The target was a SirB1 N-terminal domain-containing protein from Betaproteobacteria.

Target sequence: MPLTFSAPTPLGYFASLVQSDEHFPLLEAAASLGQDEEPTLDVQQVLDDVARLLKRVTARMPDEADDLTRLAILTQVFYKDLGFGVNANDYYAPENSYIFEVLRTRRGIPISLAVIWLELARALELNAQGISFPGHFLVKVALEGGLVVLDPLTGESLGLESLSERLSPFRDPADQSAAPDLDDGETPLGLYLQACPPRDMLARMLRNLKEIFRSQEDWPRMLQVQDRLVILLPEVWSERRDRGLVHAELGHVHEALQDLRHYLEAVPTGPDTVALRNRVSELSAL

Starting minibinder sequence: MTEIEIYIFLSLARLYVEFFGDPELEKKFKEVEDMAKKGYSPDEVEKKFKEFLKFLKKKYKEKKAQ

None of these binders was made or assayed; all structures and effects on binding are predictions.

Y40D underperformed the starting design in silico by a wide margin. In the loop after binder helix 2, Tyr40 had rested against the target's Gly270 and Pro271, whereas the variant could not be placed reliably. A short, charged aspartate was probably a poor substitute for a ring lying against proline.

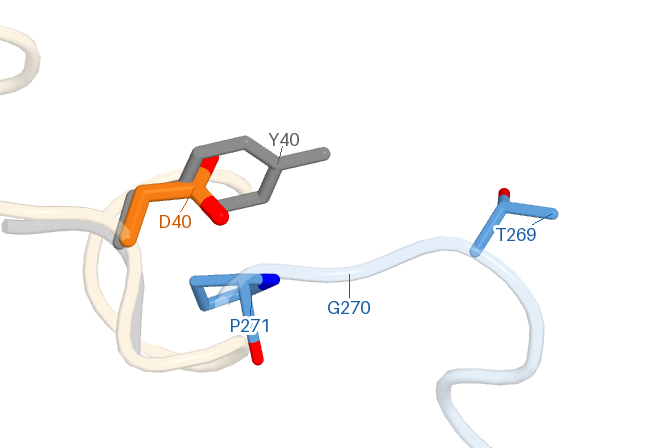
Y40D overlaid on the earlier design's pose near target Thr269, Gly270 and Pro271, with the old side chain gray, the new one orange and target residues blue. Here and below, any dashes link polar atoms that lie close in one sampled model; the discussion ignores those that don't recur across predictions.

E5L+Y7A was expected to be a much weaker binder than the starting design, which remained the incumbent. In binder helix 1, Glu5 had only grazed target Phe170, while Tyr7 had lain against target Arg207. No dependable pose emerged. Loss of the aromatic ring was a plausible cause, although this variant did not separate the two mutations.

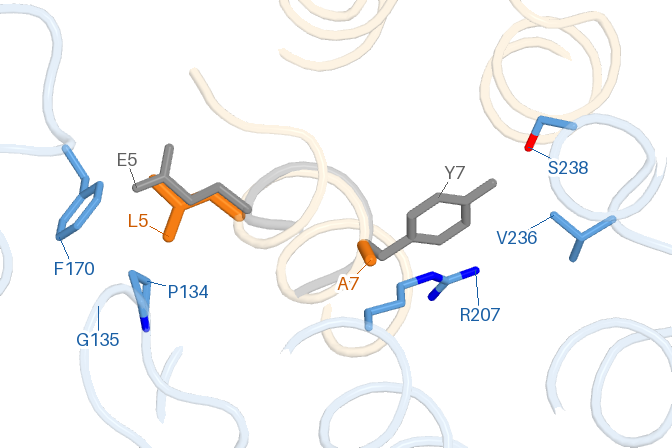
E5L+Y7A overlaid on the earlier design's pose, with target residues including Phe170 and Arg207.

I8D greatly outperformed the incumbent in silico and replaced it. Ile8 of binder helix 1 had sat against the target's Ser132, Pro134 and Arg204. Aspartate kept these contacts and added a salt bridge to Arg204, suggesting that the site favored a countercharge over a purely hydrophobic side chain. Further along the helix, Leu12 gained contact with target Ser132 and Gln194, and Tyr16 with target Gly190.

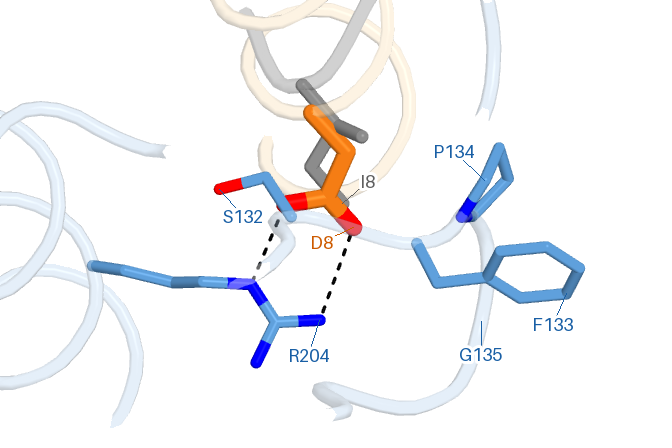
I8D beside target Ser132, Pro134 and Arg204.

With E3K, the design was expected to be a far weaker binder. Glu3 of binder helix 1 had been close to the like charges of target Glu239 and Asp242, but lysine met like charges of its own in target Lys210, Arg214 and Arg241. Binder Tyr16 and Tyr60 also lost contact with target Gly190 and Glu186, respectively. In this mixed patch, charge reversal apparently exchanged one repulsion for a costlier one.

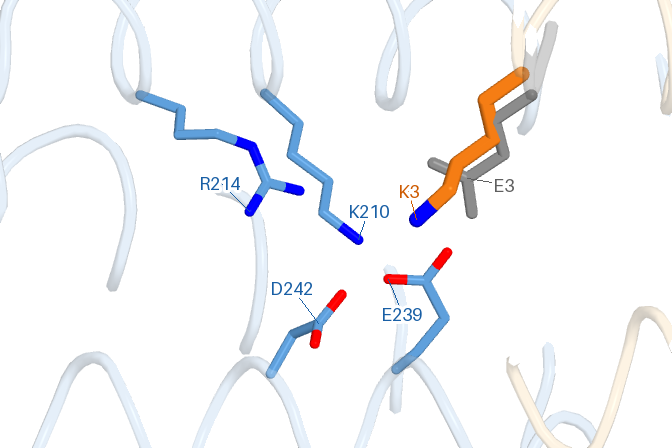
E3K among target Lys210, Arg214, Glu239 and Asp242.

F9S+Y40V underperformed severely in silico. The incumbent's Phe9, in helix 1, had nestled among target Pro134, Phe170 and Tyr192, and its Tyr40 had met target Pro271. With both rings replaced by small side chains, the binding mode was uncertain. Lost nonpolar packing at either site, or both, could have been responsible.

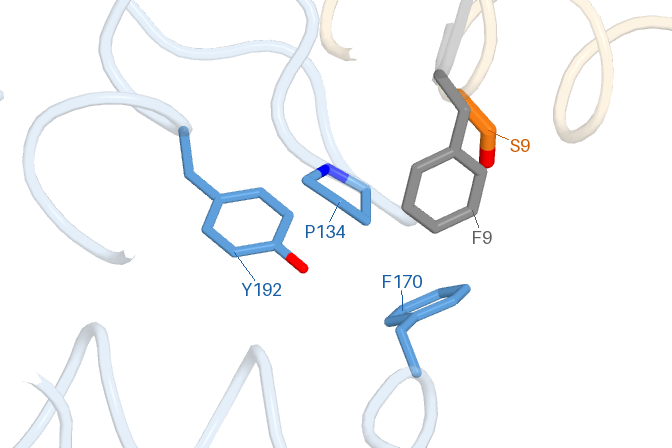
F9S with target Pro134, Phe170 and Tyr192.

E5L alone performed on a par with the incumbent in silico and was not retained. Binder Glu5 had contacted target Phe170, and leucine reached target Pro134 as well, while contacts elsewhere were both gained and lost. This tolerance pointed to Tyr7 removal as the likelier problem in E5L+Y7A, though that variant had lacked I8D.

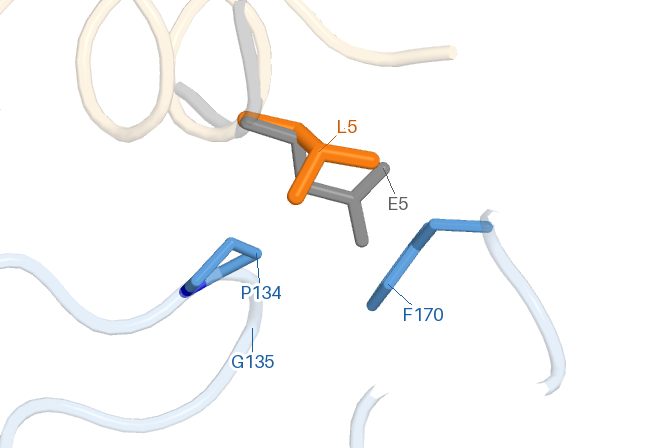
E5L near target Pro134, Gly135 and Phe170.

L12M left the expected binding essentially unchanged, and the incumbent stood. Leu12 of binder helix 1 had touched the target's Ser132, Pro134, Tyr192 and Gln194. Methionine kept Pro134 and Tyr192 but traded the others for target Leu191, seemingly an even exchange between similar hydrophobic side chains.

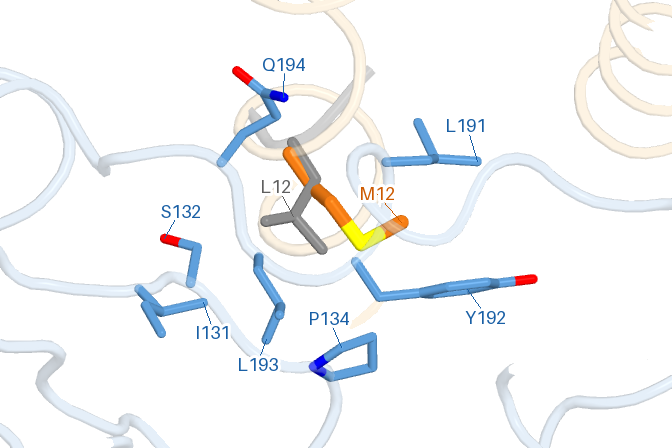
L12M with target residues including Ser132, Pro134, Leu191, Tyr192 and Gln194.

K38M roughly matched the incumbent in silico and was set aside. At the end of binder helix 2, both lysine and methionine leaned on target Val267 and made a backbone hydrogen bond to target Tyr263. Neither interaction required a positive charge, which probably explained the tolerance.

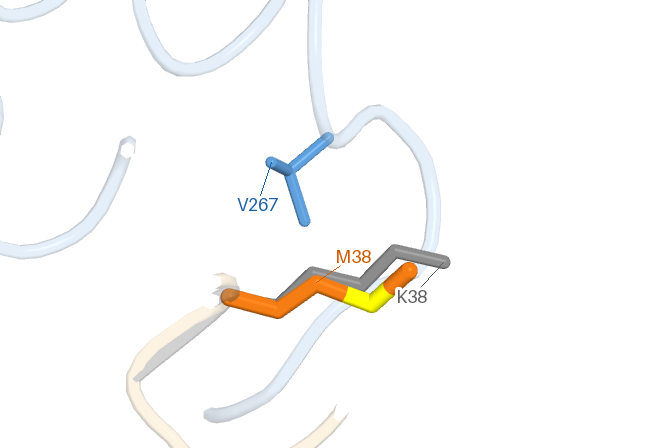
K38M next to target Val267.

I4G+Y40F was expected to be a much weaker binder. Ile4 of binder helix 1 had fitted against target Arg204, Arg207 and Asn208, whereas glycine made no lasting contact. Binder Phe40 still met target Pro271 and also reached Gly270. The pose shifted, and binder Asp8 lost packing against target Pro134 and Arg204. Glycine, which removes bulk and tends to destabilize helices, was the more likely cause, but neither mutation was examined alone.

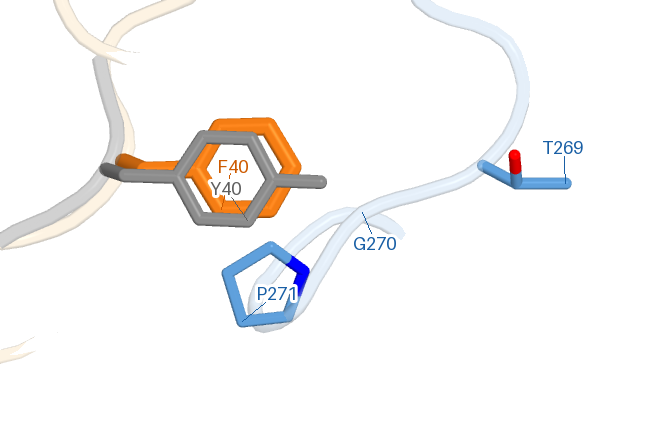
Y40F beside target Thr269, Gly270 and Pro271.

In silico, S11L+K63N underperformed the incumbent by a large margin. Ser11 of binder helix 1 had hydrogen-bonded to target Asp200, and leucine instead pressed a nonpolar group against that acidic residue. In binder helix 3, Asn63 gave up the marginal contact of Lys63 with target Glu186. The lost hydrogen bond may have mattered more, although the pair was not separated. New polar contacts elsewhere, including a salt bridge from binder Glu3 to target Arg214, did not compensate.

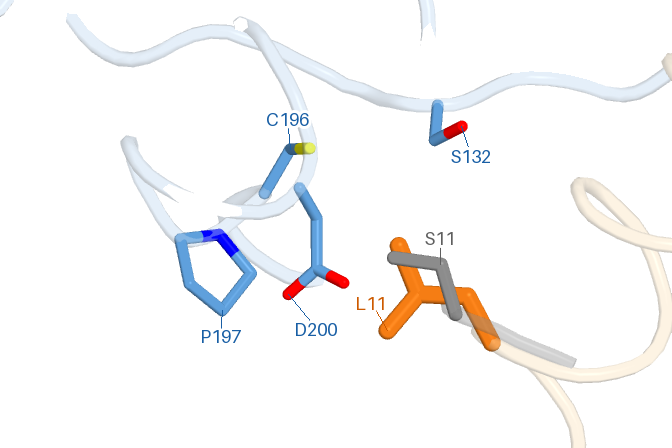
S11L near target Ser132, Cys196, Pro197 and Asp200.

G39M yielded a design expected to be a far weaker binder. The backbone of Gly39, in the binder loop, had hydrogen-bonded to target Arg241, and the variant had no trustworthy placement on the target. The turn may have needed a conformation readily available only to glycine, or lacked room for methionine.

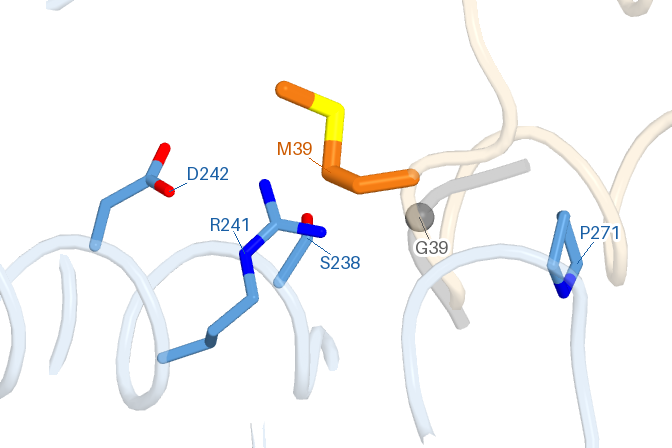
G39M with target Ser238, Arg241, Asp242 and Pro271.

A13M made no appreciable difference in silico and was not carried forward. Ala13 of binder helix 1 had scarcely reached target Leu191, and the longer methionine settled against it. Binder Tyr16 meanwhile lost contact with target Gly190, perhaps offsetting any benefit.

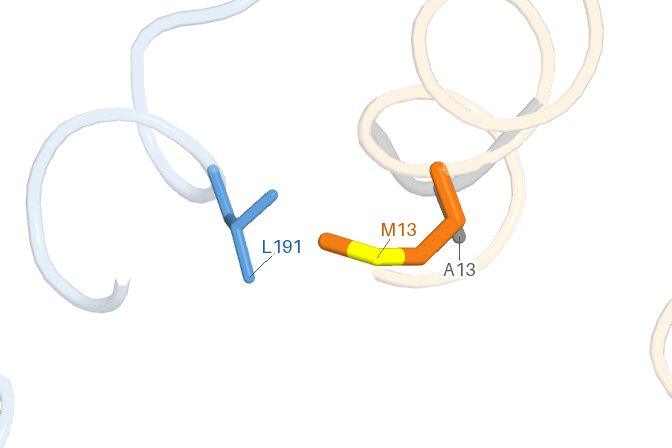
A13M beside target Leu191.

K37Y+S41P outperformed the incumbent in silico, and both mutations were carried forward with I8D. In binder helix 2, Tyr37 preserved the lysine's contact with target Val236 and its backbone hydrogen bonds to the backbone of target Trp237 and Ser238, while adding contact with target Glu235. In the binder loop, Ser41 had made no persistent contact, and proline only brushed target Pro271. A broader packing surface, a stiffer loop or both could have accounted for the gain.

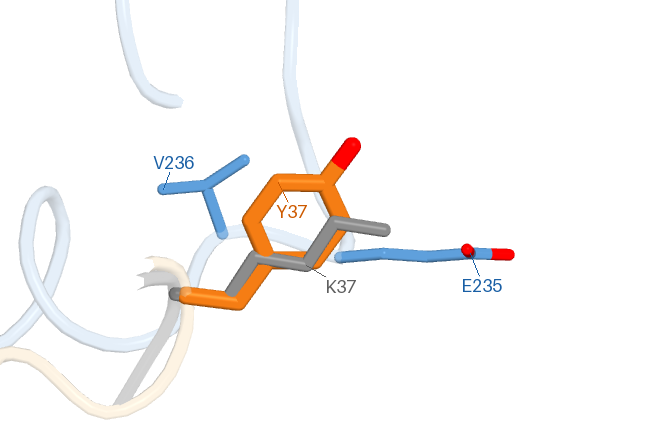
K37Y next to target Glu235 and Val236.

I4E was expected to be a weaker binder than the new incumbent. Binder Ile4 had lain against target Arg207 and Asn208, and glutamate exchanged these contacts for a salt bridge to target Arg204, against which binder Asp8 no longer packed. The new acid may have competed with Asp8 for that arginine while giving up useful hydrophobic bulk.

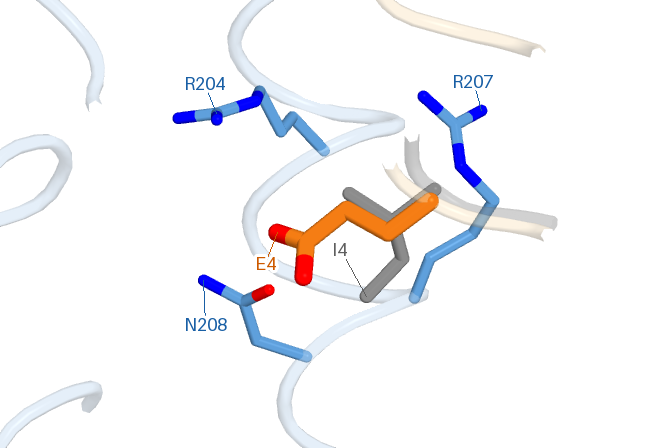
I4E among target Arg204, Arg207 and Asn208.

Y7N underperformed in silico. Like the binder's Tyr7, asparagine contacted target Arg207, and it even added a hydrogen bond, so the contacts alone did not explain the result. A broad aromatic face may have suited the arginine better than a small amide did.

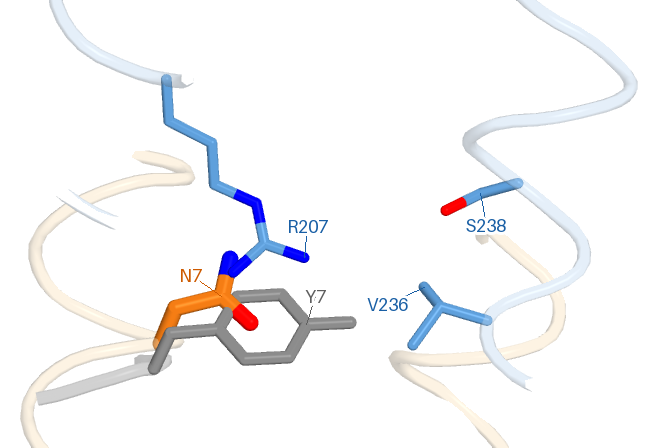
Y7N near target Arg207, Val236 and Ser238.

E46F was expected to be a stronger binder and became the incumbent. Glu46 of binder helix 3 had no stable partner on the target, whereas phenylalanine rested on target Pro180, which binder Phe9 now reached too. Aromatic rings pair well with proline, and the mutation plausibly extended the nonpolar patch around Phe9. Binder Glu3 and Tyr40 also gained contact with target Arg207 and Gly270, respectively, although binder Asp8 lost its packing against target Arg204.

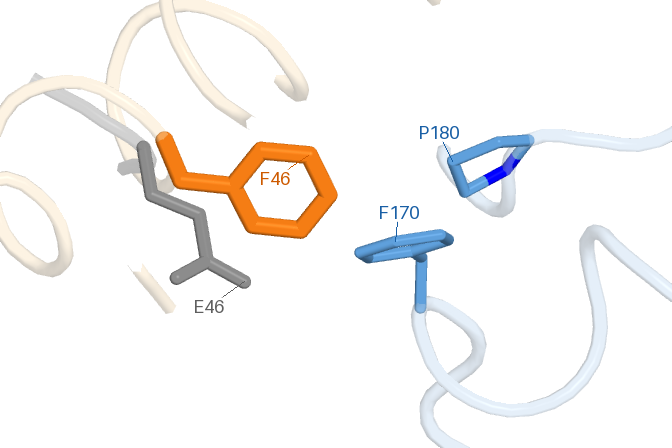
E46F with target Phe170 and Pro180.

L12A was about level with the incumbent in silico and was not adopted. Binder Leu12 had contacted target Ser132, Pro134, Tyr192 and Gln194, of which alanine kept only Tyr192, while binder Leu56 moved from target Pro188 to Leu191. The contacts did not account for so small an effect; the leucine apparently contributed less than its many neighbors suggested.

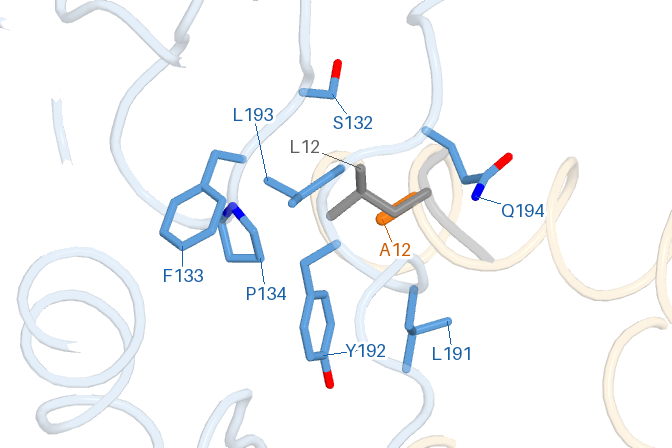
L12A with target residues including Ser132, Pro134, Tyr192 and Gln194.

The best design overall carried I8D+K37Y+S41P+E46F. Its interface was modelled with confidence, and it was expected to be a much stronger binder than the starting design.

Final sequence: MTEIEIYDFLSLARLYVEFFGDPELEKKFKEVEDMAYKGYPPDEVFKKFKEFLKFLKKKYKEKKAQ

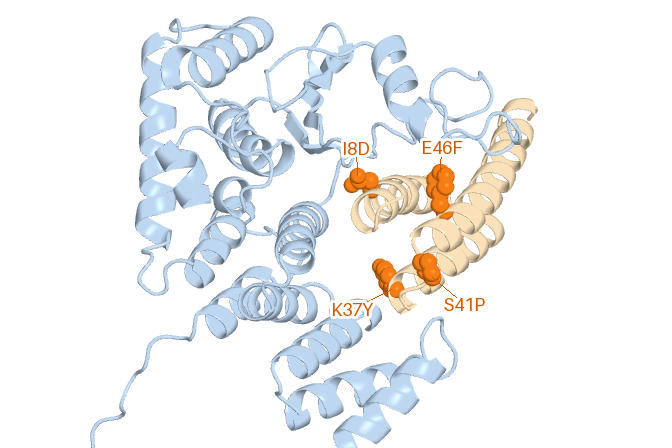
The final complex, with the target pale blue, the binder pale orange and the side chains of I8D+K37Y+S41P+E46F as orange spheres.

Taken together, the predictions favored a binder whose helix 1 matched the target's charged residues with suitable partners. Binder Asp8 formed a salt bridge with target Arg204, while hydrophobic Ile4 and aromatic Tyr7 lay against target Arg207. On the less direct evidence of paired mutations, they also favored a small hydrogen-bonding residue at binder position 11, facing target Asp200, and an aromatic one at position 9, among target Pro134, Phe170 and Tyr192. Beyond that helix, the preferred binder had Phe46 on target Pro180, Gly39 in the loop and a ring at position 40 against target Pro271. Its residues 37 to 39 engaged the target through backbone hydrogen bonds, and its Tyr37 and Pro41 were favored as a pair.

Binder positions 5, 12, 13 and 38 tolerated the nonpolar replacements examined, without clear benefit. The predictions disfavored lysine at binder position 3, loss of hydrophobic bulk at position 4, removal of the rings at positions 7 and 40, and a large side chain at position 39. An added salt bridge or hydrogen bond was no guarantee of improvement when it came at the cost of a well-fitted side chain.